# Tuning a minibinder against the nucleoside triphosphatase NudI

The target is the nucleoside triphosphatase NudI from Hyphomicrobiales, or possibly one domain of it.

Target sequence: MSEPVVTASALLVNESGQVLFGLRADWKKAWPGHWDAIGGRVEPDETPDDAMGREVHEEAGVMPTEFLWLDCVPERRPDVYGDALHHVYAVTAWTGGVPESVCDEHTEIGWFAPEELDALTNLADIDYVRLAGVATRQRQAVSGG

Starting minibinder, 63 residues: DLEELLRGMTASQLVRLYKVTYARAQQSRDEEERERLAQALRRILRAFVAARREERRRERGEQ

Co-folded model of the target and the binder:
Amino acid sequence: MSEPVVTASALLVNESGQVLFGLRADWKKAWPGHWDAIGGRVEPDETPDDAMGREVHEEAGVMPTEFLWLDCVPERRPDVYGDALHHVYAVTAWTGGVPESVCDEHTEIGWFAPEELDALTNLADIDYVRLAGVATRQRQAVSGG
Amino acid sequence: DLEELLRGMTASQLVRLYKVTYARAQQSRDEEERERLAQALRRILRAFVAARREERRRERGEQ
Repeated sequence: MSEPVVTASALLVNESGQVLFGLRADWKKAWPGHWDAIGGRVEPDETPDDAMGREVHEEAGVMPTEFLWLDCVPERRPDVYGDALHHVYAVTAWTGGVPESVCDEHTEIGWFAPEELDALTNLADIDYVRLAGVATRQRQAVSGG
Repeated sequence: DLEELLRGMTASQLVRLYKVTYARAQQSRDEEERERLAQALRRILRAFVAARREERRRERGEQ
């Protein structure tokens, strides 16, 4: 039996409590044209933490410095995209400046309040509404607020 | 036997076991324990996929 896919996704939270999402390019095999957290596959020789950091750097040009593992959620359309298990992290601090779309995997990036995610018709995983809320609260807790 | 235990669990139970096991691995400073837990995570993941496929089959009315 082939190994199921494991991914690591990052919910970068800014000081305003907004979370960074990328609009997946149309050529992506899974969830093309959908807003998704920054992230990707965990490679054979890396941990989910390492994959999360690598993907954030490759896709958004910044390096996470404070982060917390939030949850692990199964792919909700395994009949279409195959079985996968998605690790999700809150990222509350980073270096390297302002996150930007620095690769061709996304056609657009945007900052969303958790409430704004609920209104999207093309969000890759509805669990992101809940998890963005958790990530925003985690940022507030770290800020001492 | 781990494999026998895992085969008896639902997909939901296996995701919960995966999460607990993953959290333990992140907190461990013992390299041998981290290695054992990494191996366990791979086995739990395979069991989860198998259980989820079986549950989807039953939900579609396939026997």

The site centres on target strands bearing V6, W69, C72, L85 and H87. Around them lie the target's prolines P4, P48, P74 and P78 and its acidic E3, D49, D71 and D83. The binder meets this surface with its second and third helices.

All structures here are computed, and changes in binding come from a model's assessment of each interface, not from measurement. Each mutant is built on the running best, initially the starting design. Mutations are always in the binder, and target residues are marked as such.

## 1. L45N and V49R

On helix 3, L45 rests against target P4 and L85, and V49 against target P4 and D83. Relative to the running best, predicted binding deteriorates sharply. No reliable pose emerges, perhaps because arginine is too large for the valine's space, though either mutation could be responsible.

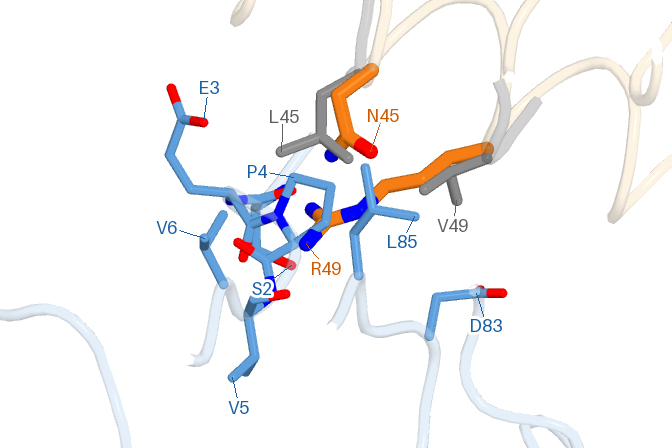
L45N and V49R overlaid on the earlier pose near target P4, D83 and L85, with old side chains gray, new ones orange and target residues blue. In every panel, a dashed line is a polar contact in that particular model; some don't hold up in repeat predictions, and the text doesn't count them.

## 2. Y18M and R56K

Y18, on helix 2, contacts target C72, L85 and H87, hydrogen-bonding to the histidine. R56, on helix 3, touches target P78 and pairs with target D83. For this binder, the mutations are predicted to hinder binding severely. Its placement becomes uncertain, plausibly because methionine lacks tyrosine's ring and hydroxyl.

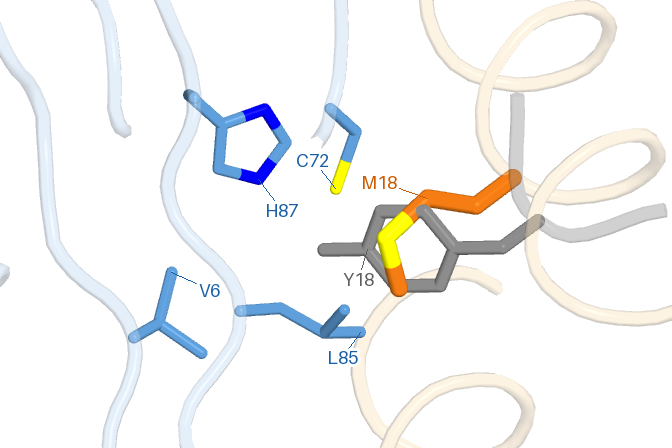
Y18M beside target C72, L85 and H87.

## 3. K19W and Y22D

On helix 2, K19 lies along target W69 and C72 and salt-bridges target D71. Y22 nestles among target P48, W69 and H87, hydrogen-bonding to target D49 and Y89. For this mutant, modelled binding strength shrinks greatly. No dependable pose remains; a lost salt bridge and a new carboxylate probably suit this acidic region poorly.

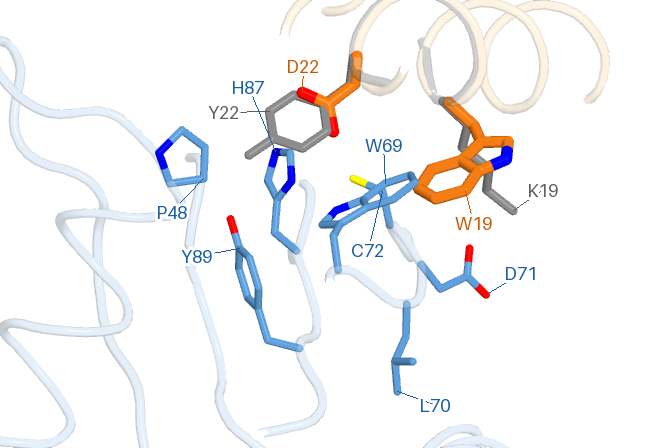
K19W and Y22D on the earlier pose, near target P48, W69 and D71.

## 4. Y18W and R53Y

Y18 hydrogen-bonds to target H87, while R53, on helix 3, pairs with target D83. The computed verdict is a large loss. The complex is too uncertain to inspect, but tryptophan may overfill the tyrosine's space.

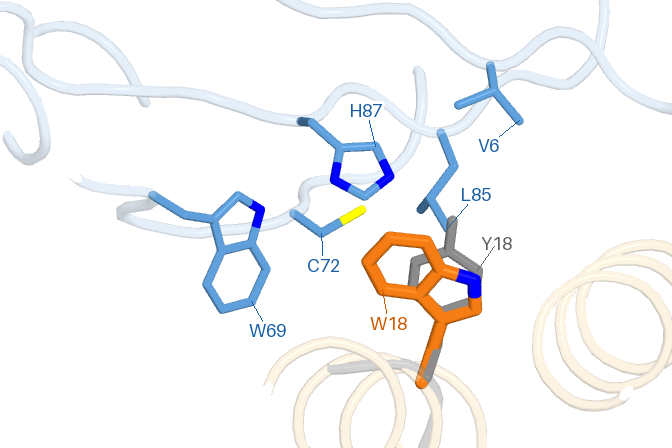
Y18W on the earlier pose, near target C72, L85 and H87.

## 5. R46K and F48N

On helix 3, R46 salt-bridges target E3 and F48 leans on target P74. Against the running best, predicted binding falls steeply. The binder finds no clear position. Since lysine keeps the charge, losing the ring against proline seems the likelier cause.

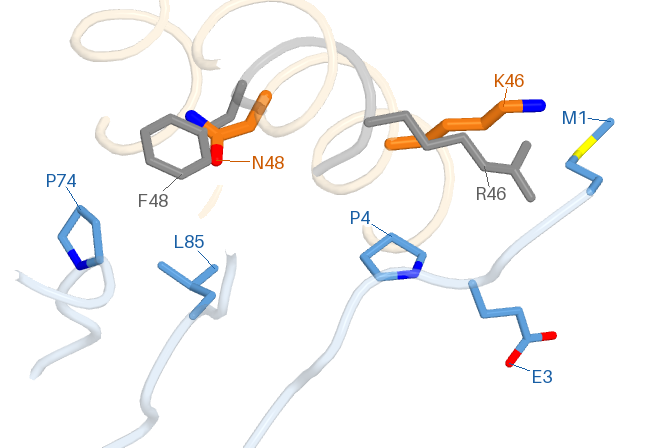
R46K and F48N with target E3 and P74.

## 6. R46K and R56N

R46 pairs with target E3, and R56 reaches target P78 and D83. These mutations are expected to hinder binding. Neither new residue holds a lasting contact, suggesting that arginine's reach matters at these acidic edges.

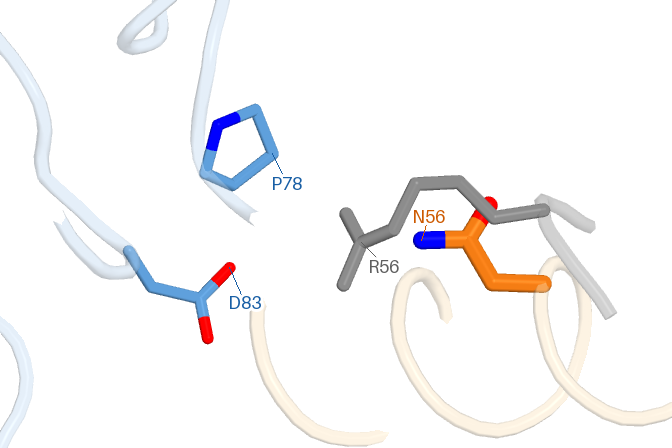
R56N near target P78 and D83.

## 7. L45F and R52Q

L45 contacts target P4 and L85. Further along helix 3, R52 touches target P74 and P78 and hydrogen-bonds to the backbone of target E75. Modelled binding strength shrinks drastically. Without a trustworthy pose, crowding by phenylalanine is only a guess.

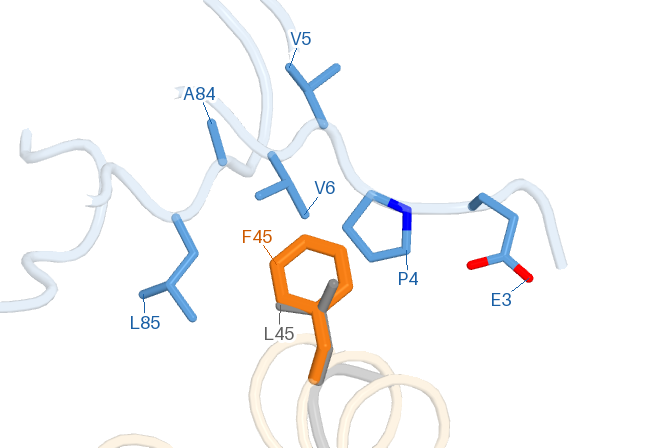
L45F on the earlier pose, near target P4, V6 and L85.

## 8. Y18L and K19T

Both old residues touch target C72, with Y18 bonding to target H87 and K19 to target D71. The predicted verdict is a heavy loss. No convincing complex forms, possibly because the shorter replacements cannot reach those polar partners.

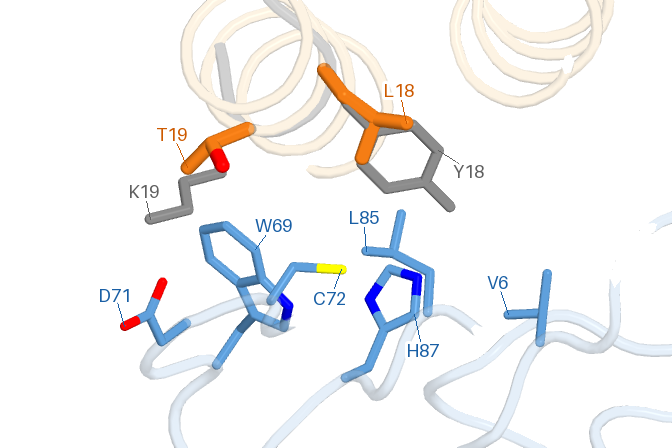
Y18L and K19T on the earlier pose, near target D71, C72 and H87.

## 9. Y22L and Q26Y

Y22 sits among target P48, W69 and H87, and both it and Q26, a turn further along, hydrogen-bond to target D49. Relative to the running best, computed binding deteriorates greatly. Y26 retains its hydrogen bond, but L22 touches only target W69. Leucine probably covers too little of the surface that the ring spans.

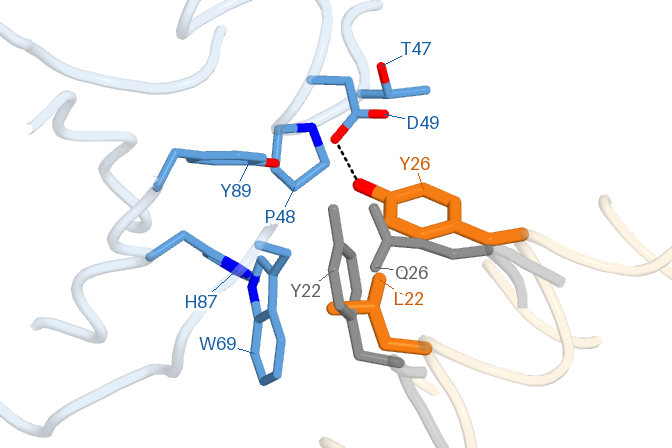
Y22L and Q26Y with target P48, D49 and W69.

## 10. Y18L and F48I

Y18 covers target C72, L85 and H87, and F48 meets target P74. For this binder, the pair is predicted to hinder binding badly. The pose is unresolved, hinting that hydrophobicity alone cannot replace at least one of these rings.

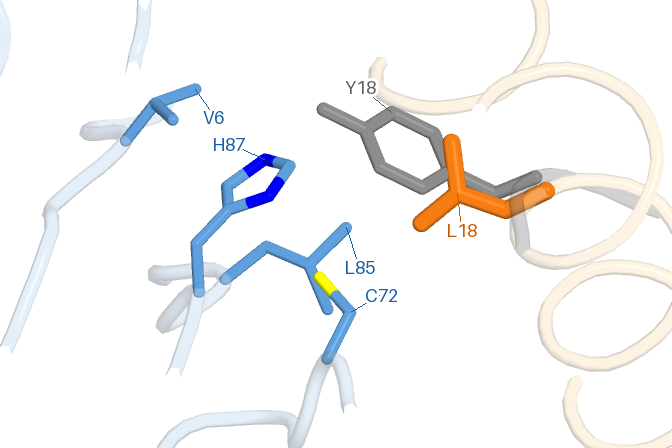
Y18L on the earlier pose, near target C72, L85 and H87.

## 11. Y18F and Y22I

Both tyrosines contact target H87, and Y18 hydrogen-bonds to it. This mutant's expected binding strength drops sharply. With no reliable structure, the missing hydroxyl at 18 and the missing ring at 22 both remain possible causes.

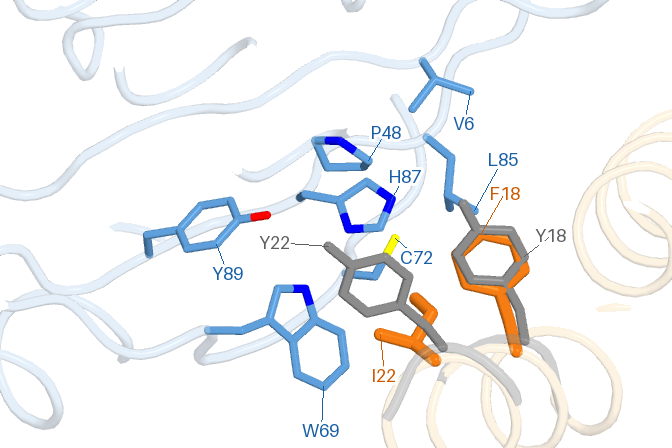
Y18F and Y22I on the earlier pose, near target W69, L85 and H87.

## 12. Q13E and Q26R

On helix 2, Q13 has no stable target contact, while Q26 hydrogen-bonds to target D49. The computed verdict is a gain, and this mutant becomes the running best. E13 stays out of the interface, whereas R26 salt-bridges target D49 and lies against target W69. Arginine suits an acid beside an aromatic ring, a likely explanation, although the two mutations are not separated.

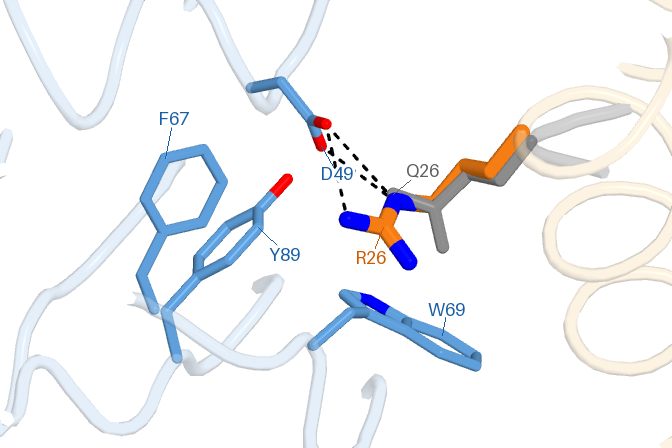
Q26R with target D49 and W69.

## 13. Y22F and R46F

Y22 hydrogen-bonds to target D49 and Y89, and R46 now rests on target P4. Relative to the running best, predicted binding improves, so both mutations carry forward.

F22 gives up the hydrogen bonds but still fits against target P48, W69 and H87, suggesting that the ring matters more than the hydroxyl. F46 contacts target E3 and P4, and binder L45 gains target V6. Broader nonpolar packing may underlie the joint gain.

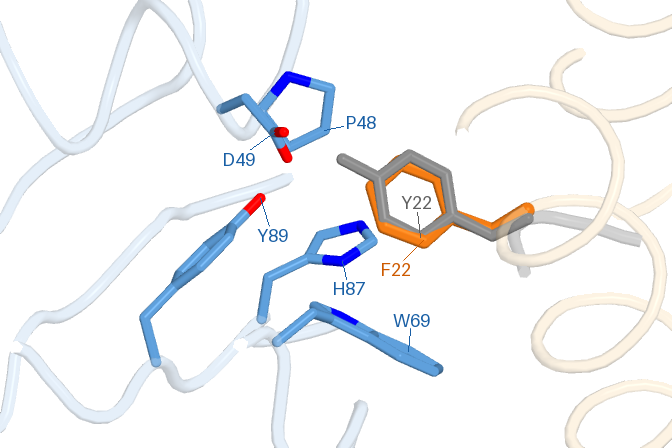
Y22F among target P48, W69 and H87.

## 14. K19M and R52Y

K19 pairs with target D71, while R52 now engages target E75, P78 and D83. Together, the mutations are modelled to hinder binding severely. M19 touches target W69, D71 and C72, and Y52 touches target P74 and P78, but both salt bridges disappear, as does the one from binder R56 to target D83. Packing apparently fails to compensate.

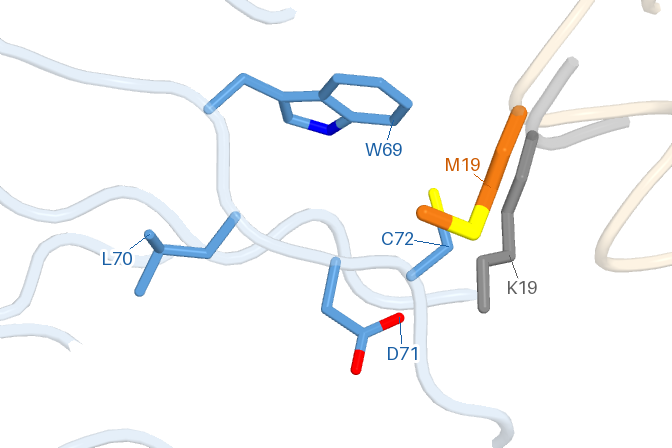
K19M beside target W69, D71 and C72.

## 15. R26Y and R53K

R26 and R53 salt-bridge target D49 and D83, respectively. For this mutant, predicted binding strength shrinks. Y26 keeps only target W69, K53 merely grazes target D83, and binder F46 loses target E3. Weaker charge pairing is a plausible cause.

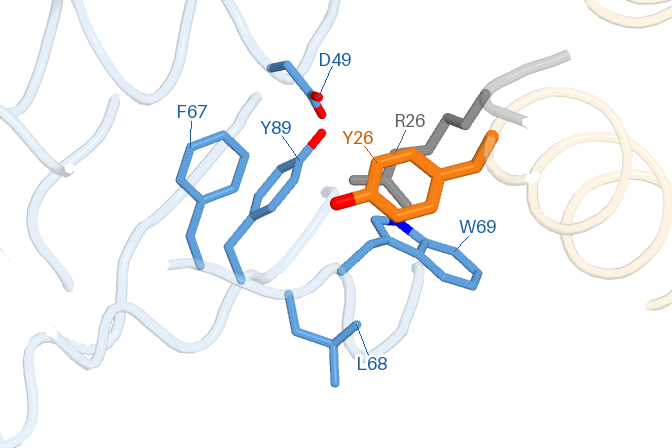
R26Y near target D49 and W69.

## 16. L45E and R52G

L45 contacts target P4, V6 and L85, and R52 engages target E75, P78 and D83. The predicted verdict is a gain, and both mutations join the running best.

E45 still lies against target P4 and V6, while G52 makes no lasting contact. Binder V15 gains target P74, and binder R53 loses its bridge to target D83. These contacts do not readily explain the improvement; the helices may settle slightly differently.

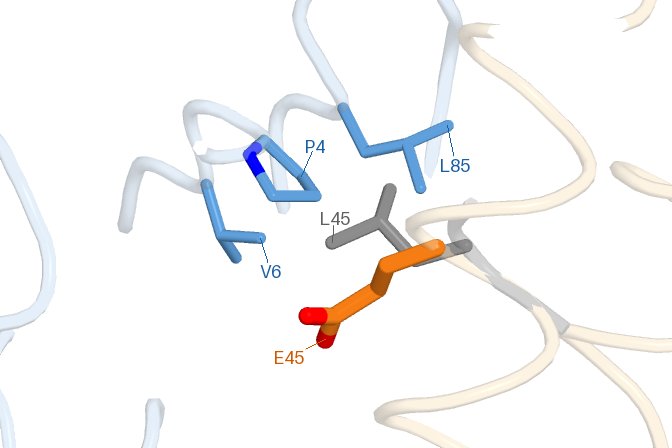
L45E with target P4, V6 and L85.

## 17. F46S and R56Q

F46 covers target E3 and P4, and R56 holds target P78 and D83. Compared with the running best, modelled binding deteriorates. S46 only brushes target E3, Q56 disengages, and binder R42 loses a salt bridge to target E3. New contacts from binder V49 to target S2 and E3 seem insufficient to compensate.

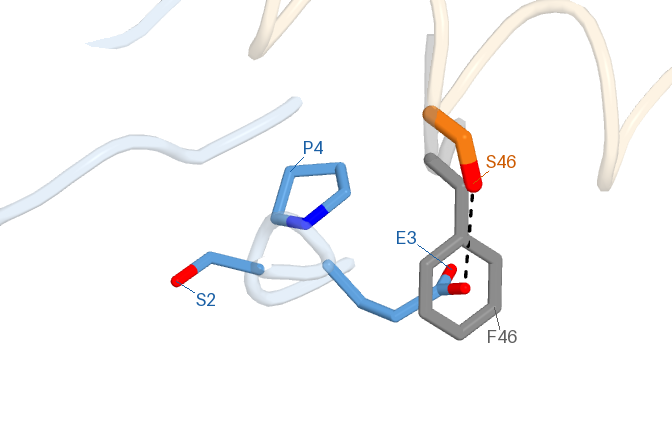
F46S near target S2, E3 and P4.

## 18. R53D and R56G

R53 lightly touches target M1 and D83, while R56 meets target P78 and salt-bridges target D83. For this binder, the mutations are predicted to hinder binding. G56 loses both contacts and D53 brings negative charge near target D83, so repulsion probably replaces attraction.

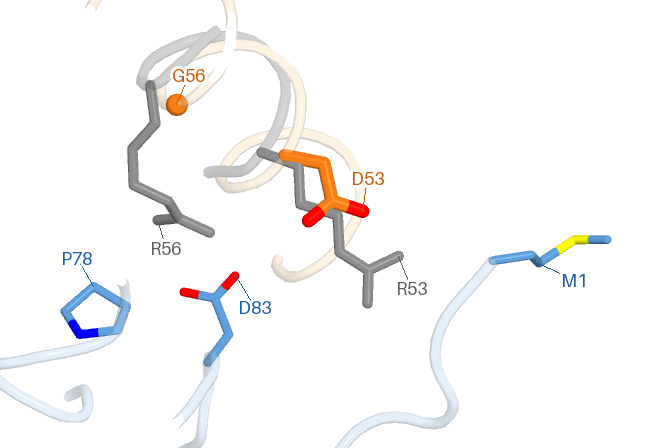
R53D and R56G with target M1, P78 and D83.

## 19. Y18K and F46H

Y18 sits against target C72, L85 and H87, and F46 against target E3 and P4. Computed binding strength shrinks greatly. No credible pose results, perhaps because lysine brings a charge into a largely nonpolar patch.

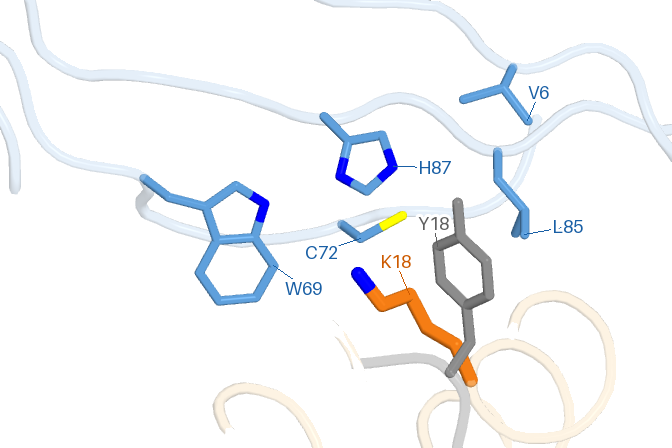
Y18K beside target C72, L85 and H87.

## What this target wants from a binder

The overall best is mutant 16, carrying Q13E, Y22F, Q26R, L45E, R46F and R52G. It is predicted to bind far better than the starting design, with a confidently modelled interface.

Final sequence: DLEELLRGMTASELVRLYKVTFARARQSRDEEERERLAQALRRIEFAFVAAGREERRRERGEQ

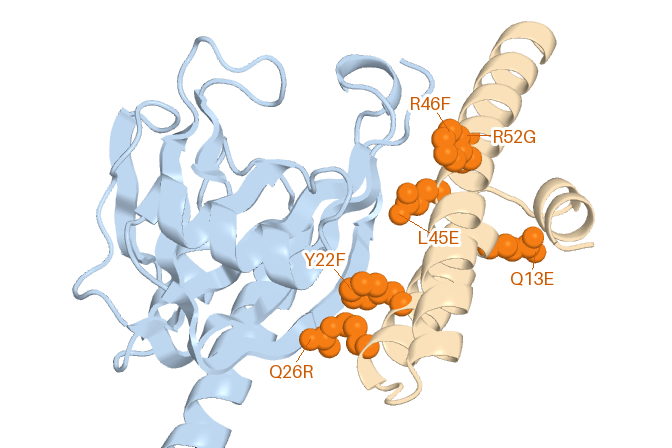
The final complex, with the target pale blue, the binder pale orange and side chains that differ from the start as orange spheres.

On helix 2, the predictions favor tyrosine at 18 against target C72, L85 and H87, and an aromatic ring at 22, where phenylalanine suffices. They also favor long, positive side chains: K19 for target D71 and R26 for target D49.

On helix 3, they favor F46, F48 and V49 for packing around target P4 and P74, with R42 and R56 pairing with target E3 and D83. Glutamate at 45 and glycine at 52 are favored together, for unclear reasons.

Because every mutant changes two residues, these individual preferences remain inferences. The predictions argue against replacing Y18, removing the rings at 22 and 48, neutralizing 19 or 26, shortening R56, or placing an acid beside target D83.